Q: The target is a GUN4-like domain-containing protein from Cyanobacteriota.

Target sequence: MSDINVQLQDILAQLQSLTERVALIEARQMLVPDIERYGKLQQFLAEGNFREADAETLRVILETAGRTRDTLTPEDMMRFPVNVIRVLDRLWKNYSGDHFGFSNQVKLYFAAGGSINTLRTQDAETIRKFGELVGWRDKDEWRIDDYDHWDFSLAAPEGCFPALWWKSPYGLKMVTFCFTRLIECDL

Starting minibinder: PSLMELMLYNWLTDEDDKDIEENPGPNPELIKYLKKEVKKLDATPEQVGKVVTESTAEWFAQQ

This is the structural model for those sequences.
Amino acid sequence: MSDINVQLQDILAQLQSLTERVALIEARQMLVPDIERYGKLQQFLAEGNFREADAETLRVILETAGRTRDTLTPEDMMRFPVNVIRVLDRLWKNYSGDHFGFSNQVKLYFAAGGSINTLRTQDAETIRKFGELVGWRDKDEWRIDDYDHWDFSLAAPEGCFPALWWKSPYGLKMVTFCFTRLIECDL
Amino acid sequence: PSLMELMLYNWLTDEDDKDIEENPGPNPELIKYLKKEVKKLDATPEQVGKVVTESTAEWFAQQ
């Protein structure tokens, strides 16, 4: 009786402390203007639903730029808000154990032999090697048209996601404009 | 010119047709159109972003 009563009192105190901490977090989040922007993405990532997280990442990029998939341009990337890219990248990294994310993709681009010079020239060999590293290309074939059959788990190659935002009418080259924006923003 | 302007300029002024094989994506015909417009207007690296944005809008308005 007394041992159980002491244990119950400790549990209730812990629940009250957790409730107060959650309320403070919730109040702080009401002051963050972007909870509605990123809430679905965060939920999909927390569930390990990387297919829907990839689609939601594209939605956030398009909404931020004020564009549709067909109208998003490289010029839009030149002016894209750095804080949005940082939030998207942080979410992907945090929920994938640093396995996915734009910053990881930039590192893999450099590991493929990429440089500022290969970005400037849009070097095709470097882009192909990057594609192989992140699983977008397999033995002389781009897998992008076969997206529905990709591995959407953590067993996917490092840096595989986000991948869907490249489905602009400008093709895969849009990815290098995103990487350049990330580099300019010191990500 | 900025790095992004040079990237776009170098891409769209490249006269080699390898770009289609090396840039998989949903609209290679738009890319061919944009290369023609950039060449026709003799766009500089500083101008190419505007040319691409305006020409992309024209492309989709005609479809």

A: Every structure and every verdict on binding here is computed, not measured.

Q: What does the binder mutation N10K do?

A: It scores level with the start. N10, in helix 1, has no stable target contact, and lysine only grazes the target's T121. The start remains the working design.

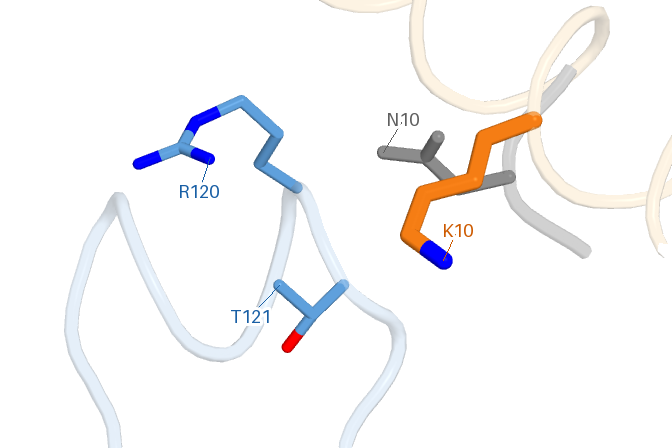
N10K near target R120 and T121, with the old side chain gray, the new one orange and target residues blue. Here and below, any dashes link polar atoms that lie close in one sampled model; the description keeps to bonds found in a majority of the models.

Q: And P24L+G49K+T56H?

A: Predicted binding is far weaker, and no reliable pose emerges. Loop residue P24 originally lies against target W142 and L172, while in helix 3, G49 skims target E75 and T56 hydrogen-bonds to target Y170. Any of the replacements could be responsible.

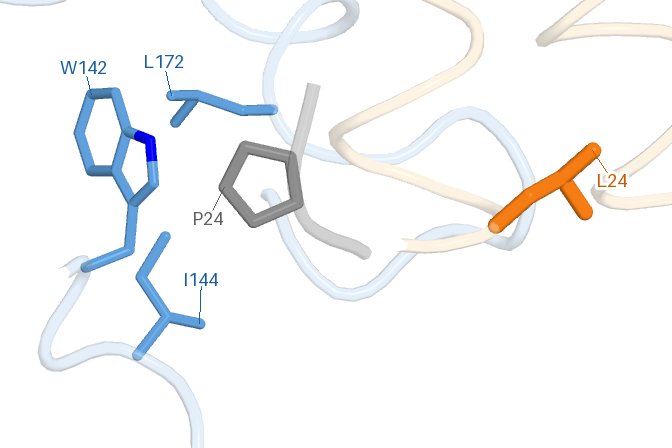
P24L, laid onto the earlier design's pose, with target W142, I144 and L172.

Q: What about L8K?

A: It ranks far lower, with no trustworthy placement. L8, in helix 1, nestles against target P74, M78 and F177, a nonpolar patch that probably accommodates a charge poorly.

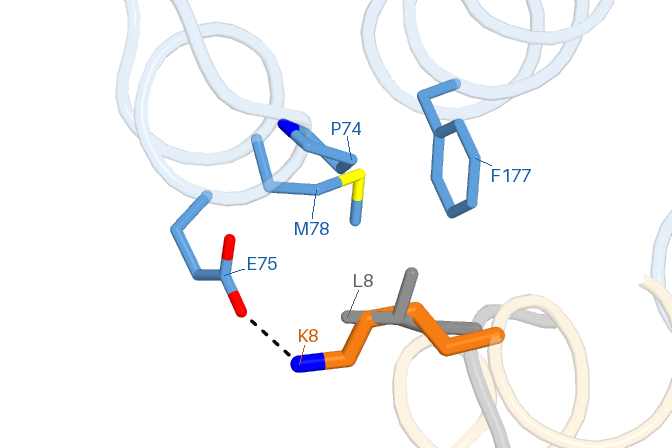
L8K with target P74, E75, M78 and F177.

Q: How does W11D+N23H+L30I fare?

A: It scores below the working design. In helix 1, W11's ring covers target Y170, K173 and F177; aspartate trades that for a salt bridge to K173 and a hydrogen bond to Q122. Loop residue N23 hydrogen-bonds to the target backbone at Y170, L172 and K173, whereas histidine bonds to Q122's backbone. I30, in helix 2, still touches target P169. Losing the aromatic cover is a plausible cause, but it isn't isolated.

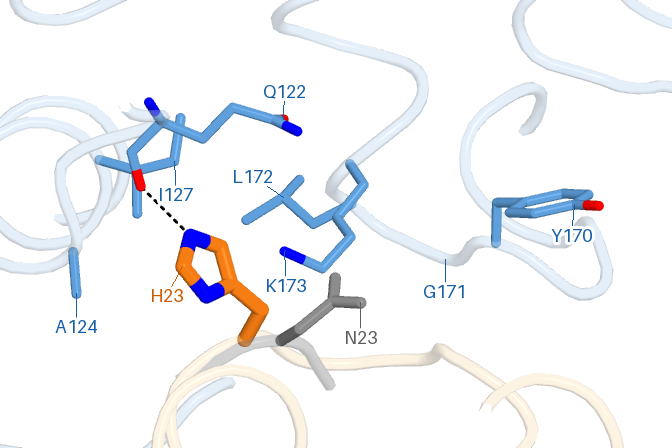
N23H with target Q122, A124, I127 and Y170 through K173.

Q: What happens with L8S+N10Y+L30Y?

A: The combination is computed to be strongly unfavorable, and its pose is uncertain. Small, polar serine probably cannot fill leucine's place, though the tyrosines at noncontacting position 10 and beside target P169 may contribute.

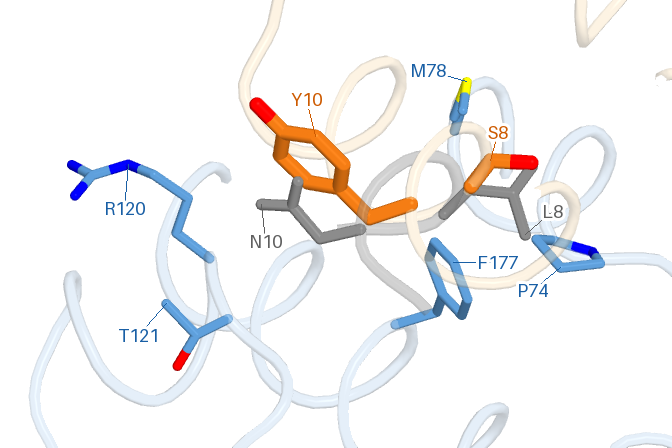
L8S and N10Y with target P74, M78, R120, T121 and F177.

Q: And L30E+K50E+T53S?

A: Predicted binding is weaker. E30 only brushes target P169, where leucine sat snugly. In helix 3, S53 loses threonine's hydrogen bond to target E75, and E50 puts an acid near that same glutamate. The binder's N23 also loses its bonds to the target backbone, so no single cause stands out.

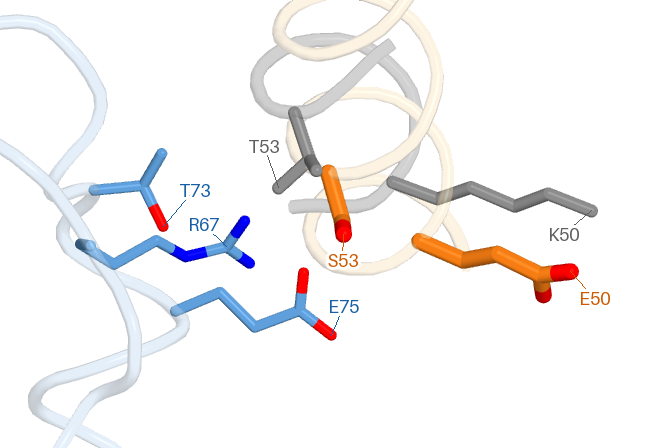
T53S and K50E with target R67, T73 and E75.

Q: What does M4E+E22D+N23L give?

A: The ranking hardly moves. In helix 1, M4 contacts target M78, F177, T180 and R181; glutamate keeps M78 and T180 but approaches the like-charged E184. D22 stays peripheral. L23 swaps asparagine's hydrogen bonds for packing against target A124, I127 and K173, so those bonds seem replaceable, though gains and losses may be cancelling.

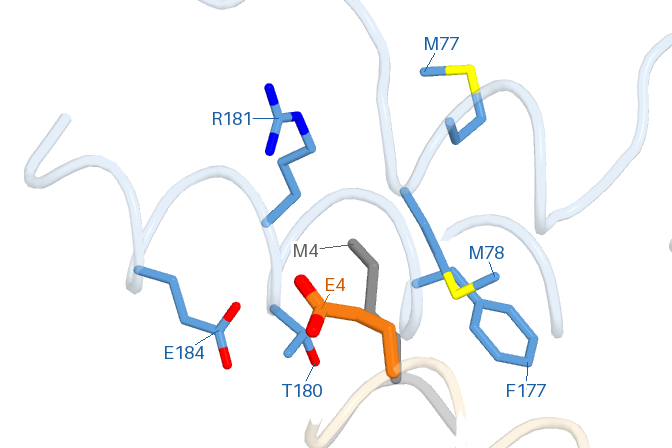
M4E with target M78, F177, T180, R181 and E184.

Q: How about L3I+T53Y+T56I?

A: It ranks lower. I3, in helix 1, keeps target T180 but exchanges R120 for I116. Y53 gives up the hydrogen bond to target E75, and I56 touches target Y170 but has no hydroxyl to bond with it. Those polar losses may matter, but their effects aren't separated.

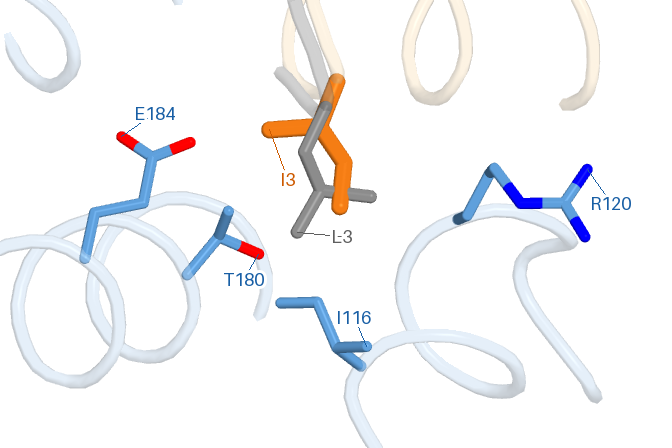
L3I with target I116, R120, T180 and E184.

Q: And T53Q alone?

A: Predicted binding is essentially unchanged. Glutamine hydrogen-bonds to target T73 and D76 instead of E75, apparently an even trade. The start is still the working design.

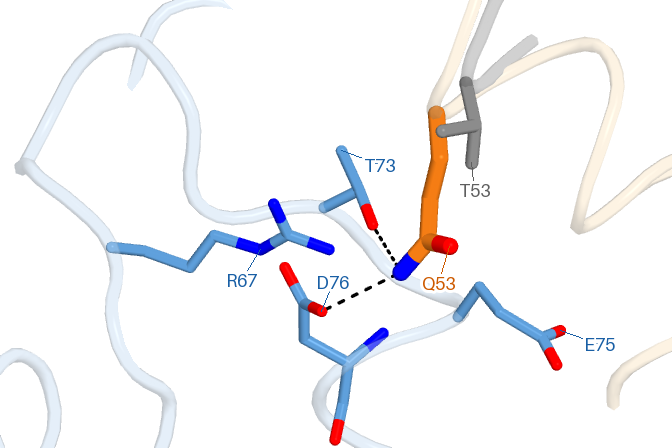
T53Q with target R67, T73, E75 and D76.

Q: What does P26G do?

A: It scores above the start and becomes the working design. The binder's loop proline rests against target S168 and P169, whereas glycine only skims S168 through G171. The contacts don't explain the gain; perhaps a more flexible backbone lets the loop settle better.

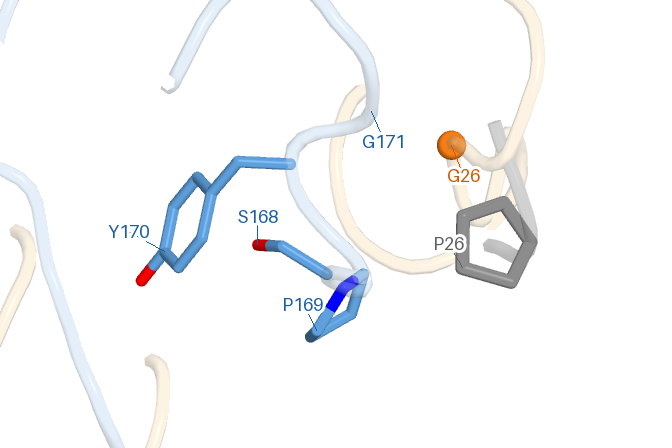
P26G, with the old binder laid onto the new pose, beside target S168 through G171.

Q: What about F60Y?

A: It ranks alongside the working design. F60, in helix 3, lies against target D70 and P169. Tyrosine keeps only D70, which suggests the P169 contact adds little.

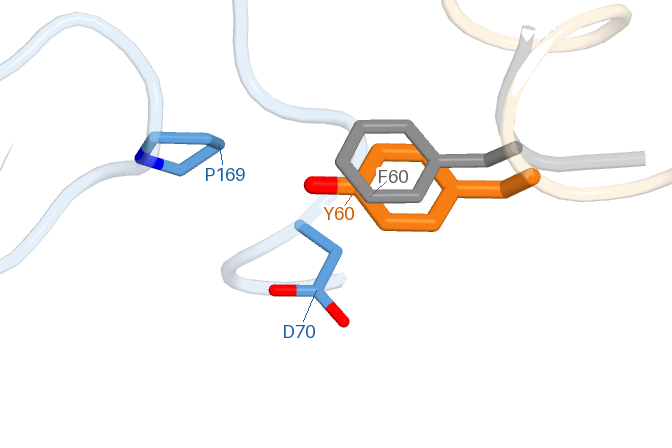
F60Y with target D70 and P169.

Q: And F60A?

A: Predicted binding is stronger, and the mutation is carried forward. Alanine scarcely reaches target D70 and T71, but the binder's V52 now meets target T73, and T56 meets T71 and T73, although T53 loses its hydrogen bonds. Removing the ring may let helix 3 seat better, which tyrosine would not allow.

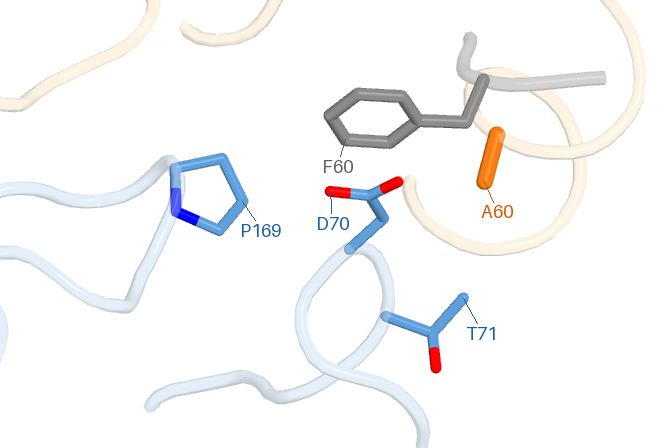
F60A with target D70, T71 and P169.

Q: How does L3K fare?

A: It scores about the same. Leucine's contacts with target R120 and T180 give way to a positive charge near R120, while the binder's M7 and W11 pick up target Q122. Position 3 appears tolerant.

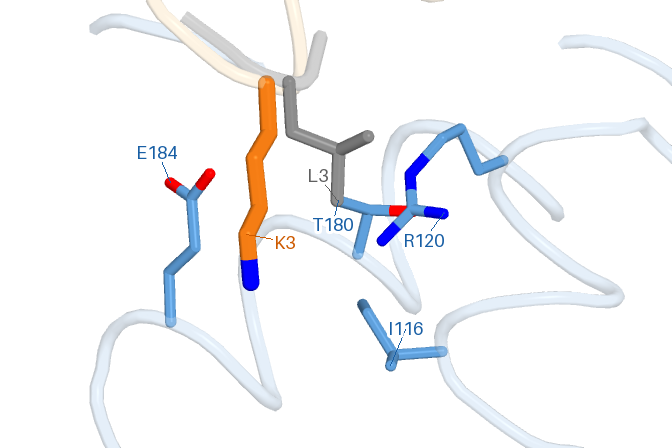
L3K with target I116, R120, T180 and E184.

Q: What happens with L8V?

A: Predicted binding is much weaker. Valine still touches target P74 and F177 but no longer reaches M78, and the binder's I31 loses target Y170. Together with lysine and serine, this suggests the site needs leucine's size and shape as well as its nonpolar character.

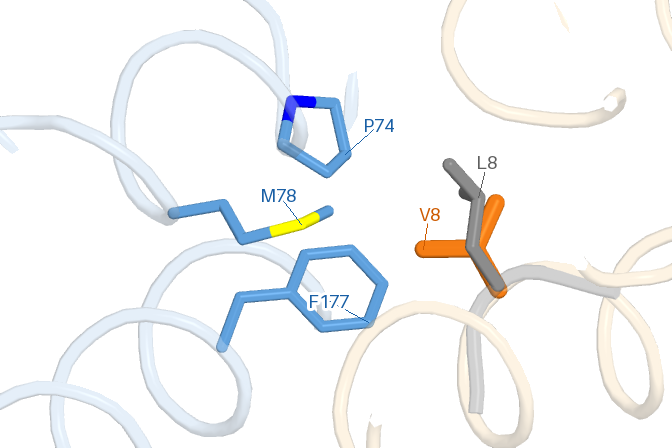
L8V with target P74, M78 and F177.

Q: And E54K?

A: The charge reversal is computed to be neutral. Neither side chain at this helix 3 position makes a lasting target contact.

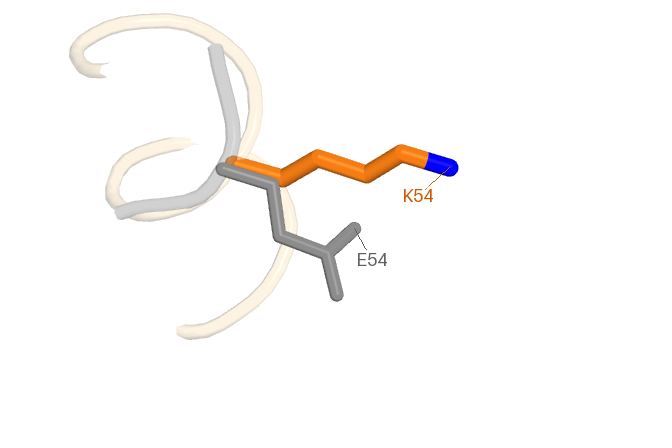
E54K, with no target residue close enough to be drawn.

Q: What does E5Q+L6T+V52A give?

A: It ranks higher and becomes the working design. In helix 1, Q5 settles against target M78, which glutamate only grazed, and position 6 stays out of contact. In helix 3, A52 largely gives up valine's contacts with target T73 and Y170. Meanwhile the binder's P24 gains target I144, K50 forms a backbone hydrogen bond with E75, and T53 bonds to T73 again. A small repositioning could explain this, but the credit belongs to the set.

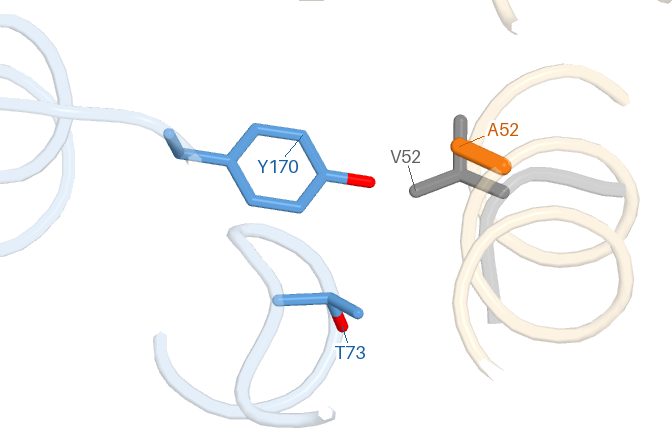
V52A with target T73 and Y170.

Q: How about D19H+L34M+A57L?

A: Predicted binding holds steady. Loop residue 19 loses its salt bridge to target K173, M34 in helix 2 preserves leucine's contact with target Y170, and L57 in helix 3 leans more firmly on target T71. The binder's E22 gains a salt bridge to target R128, possibly compensating. The set isn't kept.

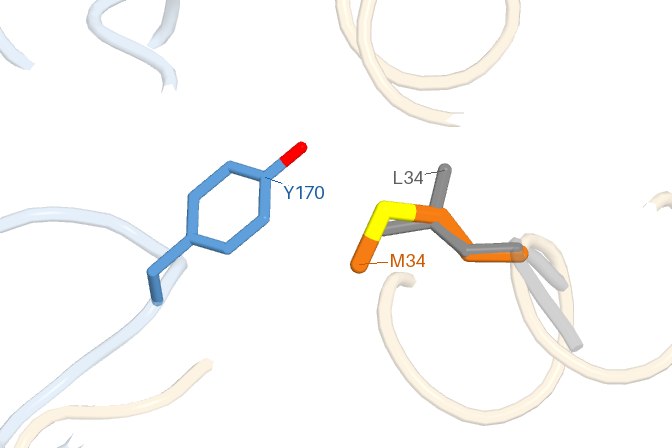
L34M with target Y170.

Q: And Q5M?

A: It scores level with the working design. Methionine adds target P74 and E75 to glutamine's M78 contact, but the binder's L8 loses M78, P24 loses I144 and K50 loses its bond to E75. These shifts may cancel, and Q5 stays.

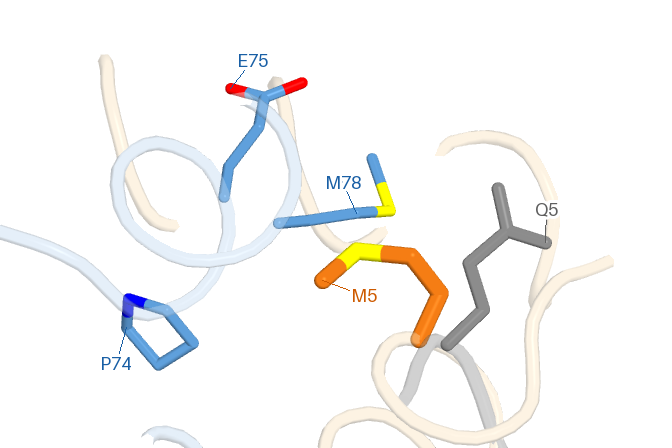
Q5M with target P74, E75 and M78.

Q: Which design ranks highest overall?

A: The one carrying E5Q+L6T+P26G+V52A+F60A. It scores far above the start, with a confidently predicted interface.

Final sequence: PSLMQTMLYNWLTDEDDKDIEENPGGNPELIKYLKKEVKKLDATPEQVGKVATESTAEWAAQQ

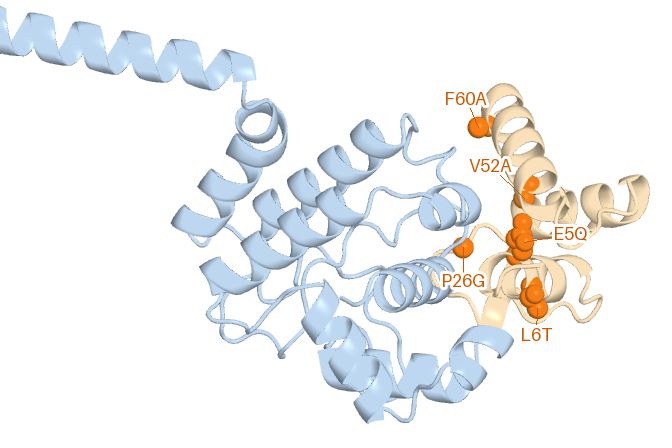
The final complex, with the target pale blue, the binder pale orange and side chains that differ from the start as orange spheres.

Q: What does this target want from a binder?

A: The predictions favor a nonpolar face on helix 1, with binder M4, M7, L8 and W11 surrounding target F177. Leucine at 8 is the clearest requirement, since charged or shorter replacements all score far below it. The binder's P24 rests against target W142, I144 and L172, and nonpolar L30, I31 and L34 cover target P169 and Y170.

In helix 3, the predictions favor hydrogen-bonding side chains: threonine or glutamine at 53 near target T73 and E75, and threonine at 56 for Y170. Evidence for W11, P24, L30 and T56 comes only from combined mutations, while M7 and I31 are never varied.

Less bulk is favored in places: glycine over proline at 26, and alanine over an aromatic ring at 60. Q5, T6 and A52 are supported only together. Positions 3, 10 and 54 tolerate lysine without a predicted gain.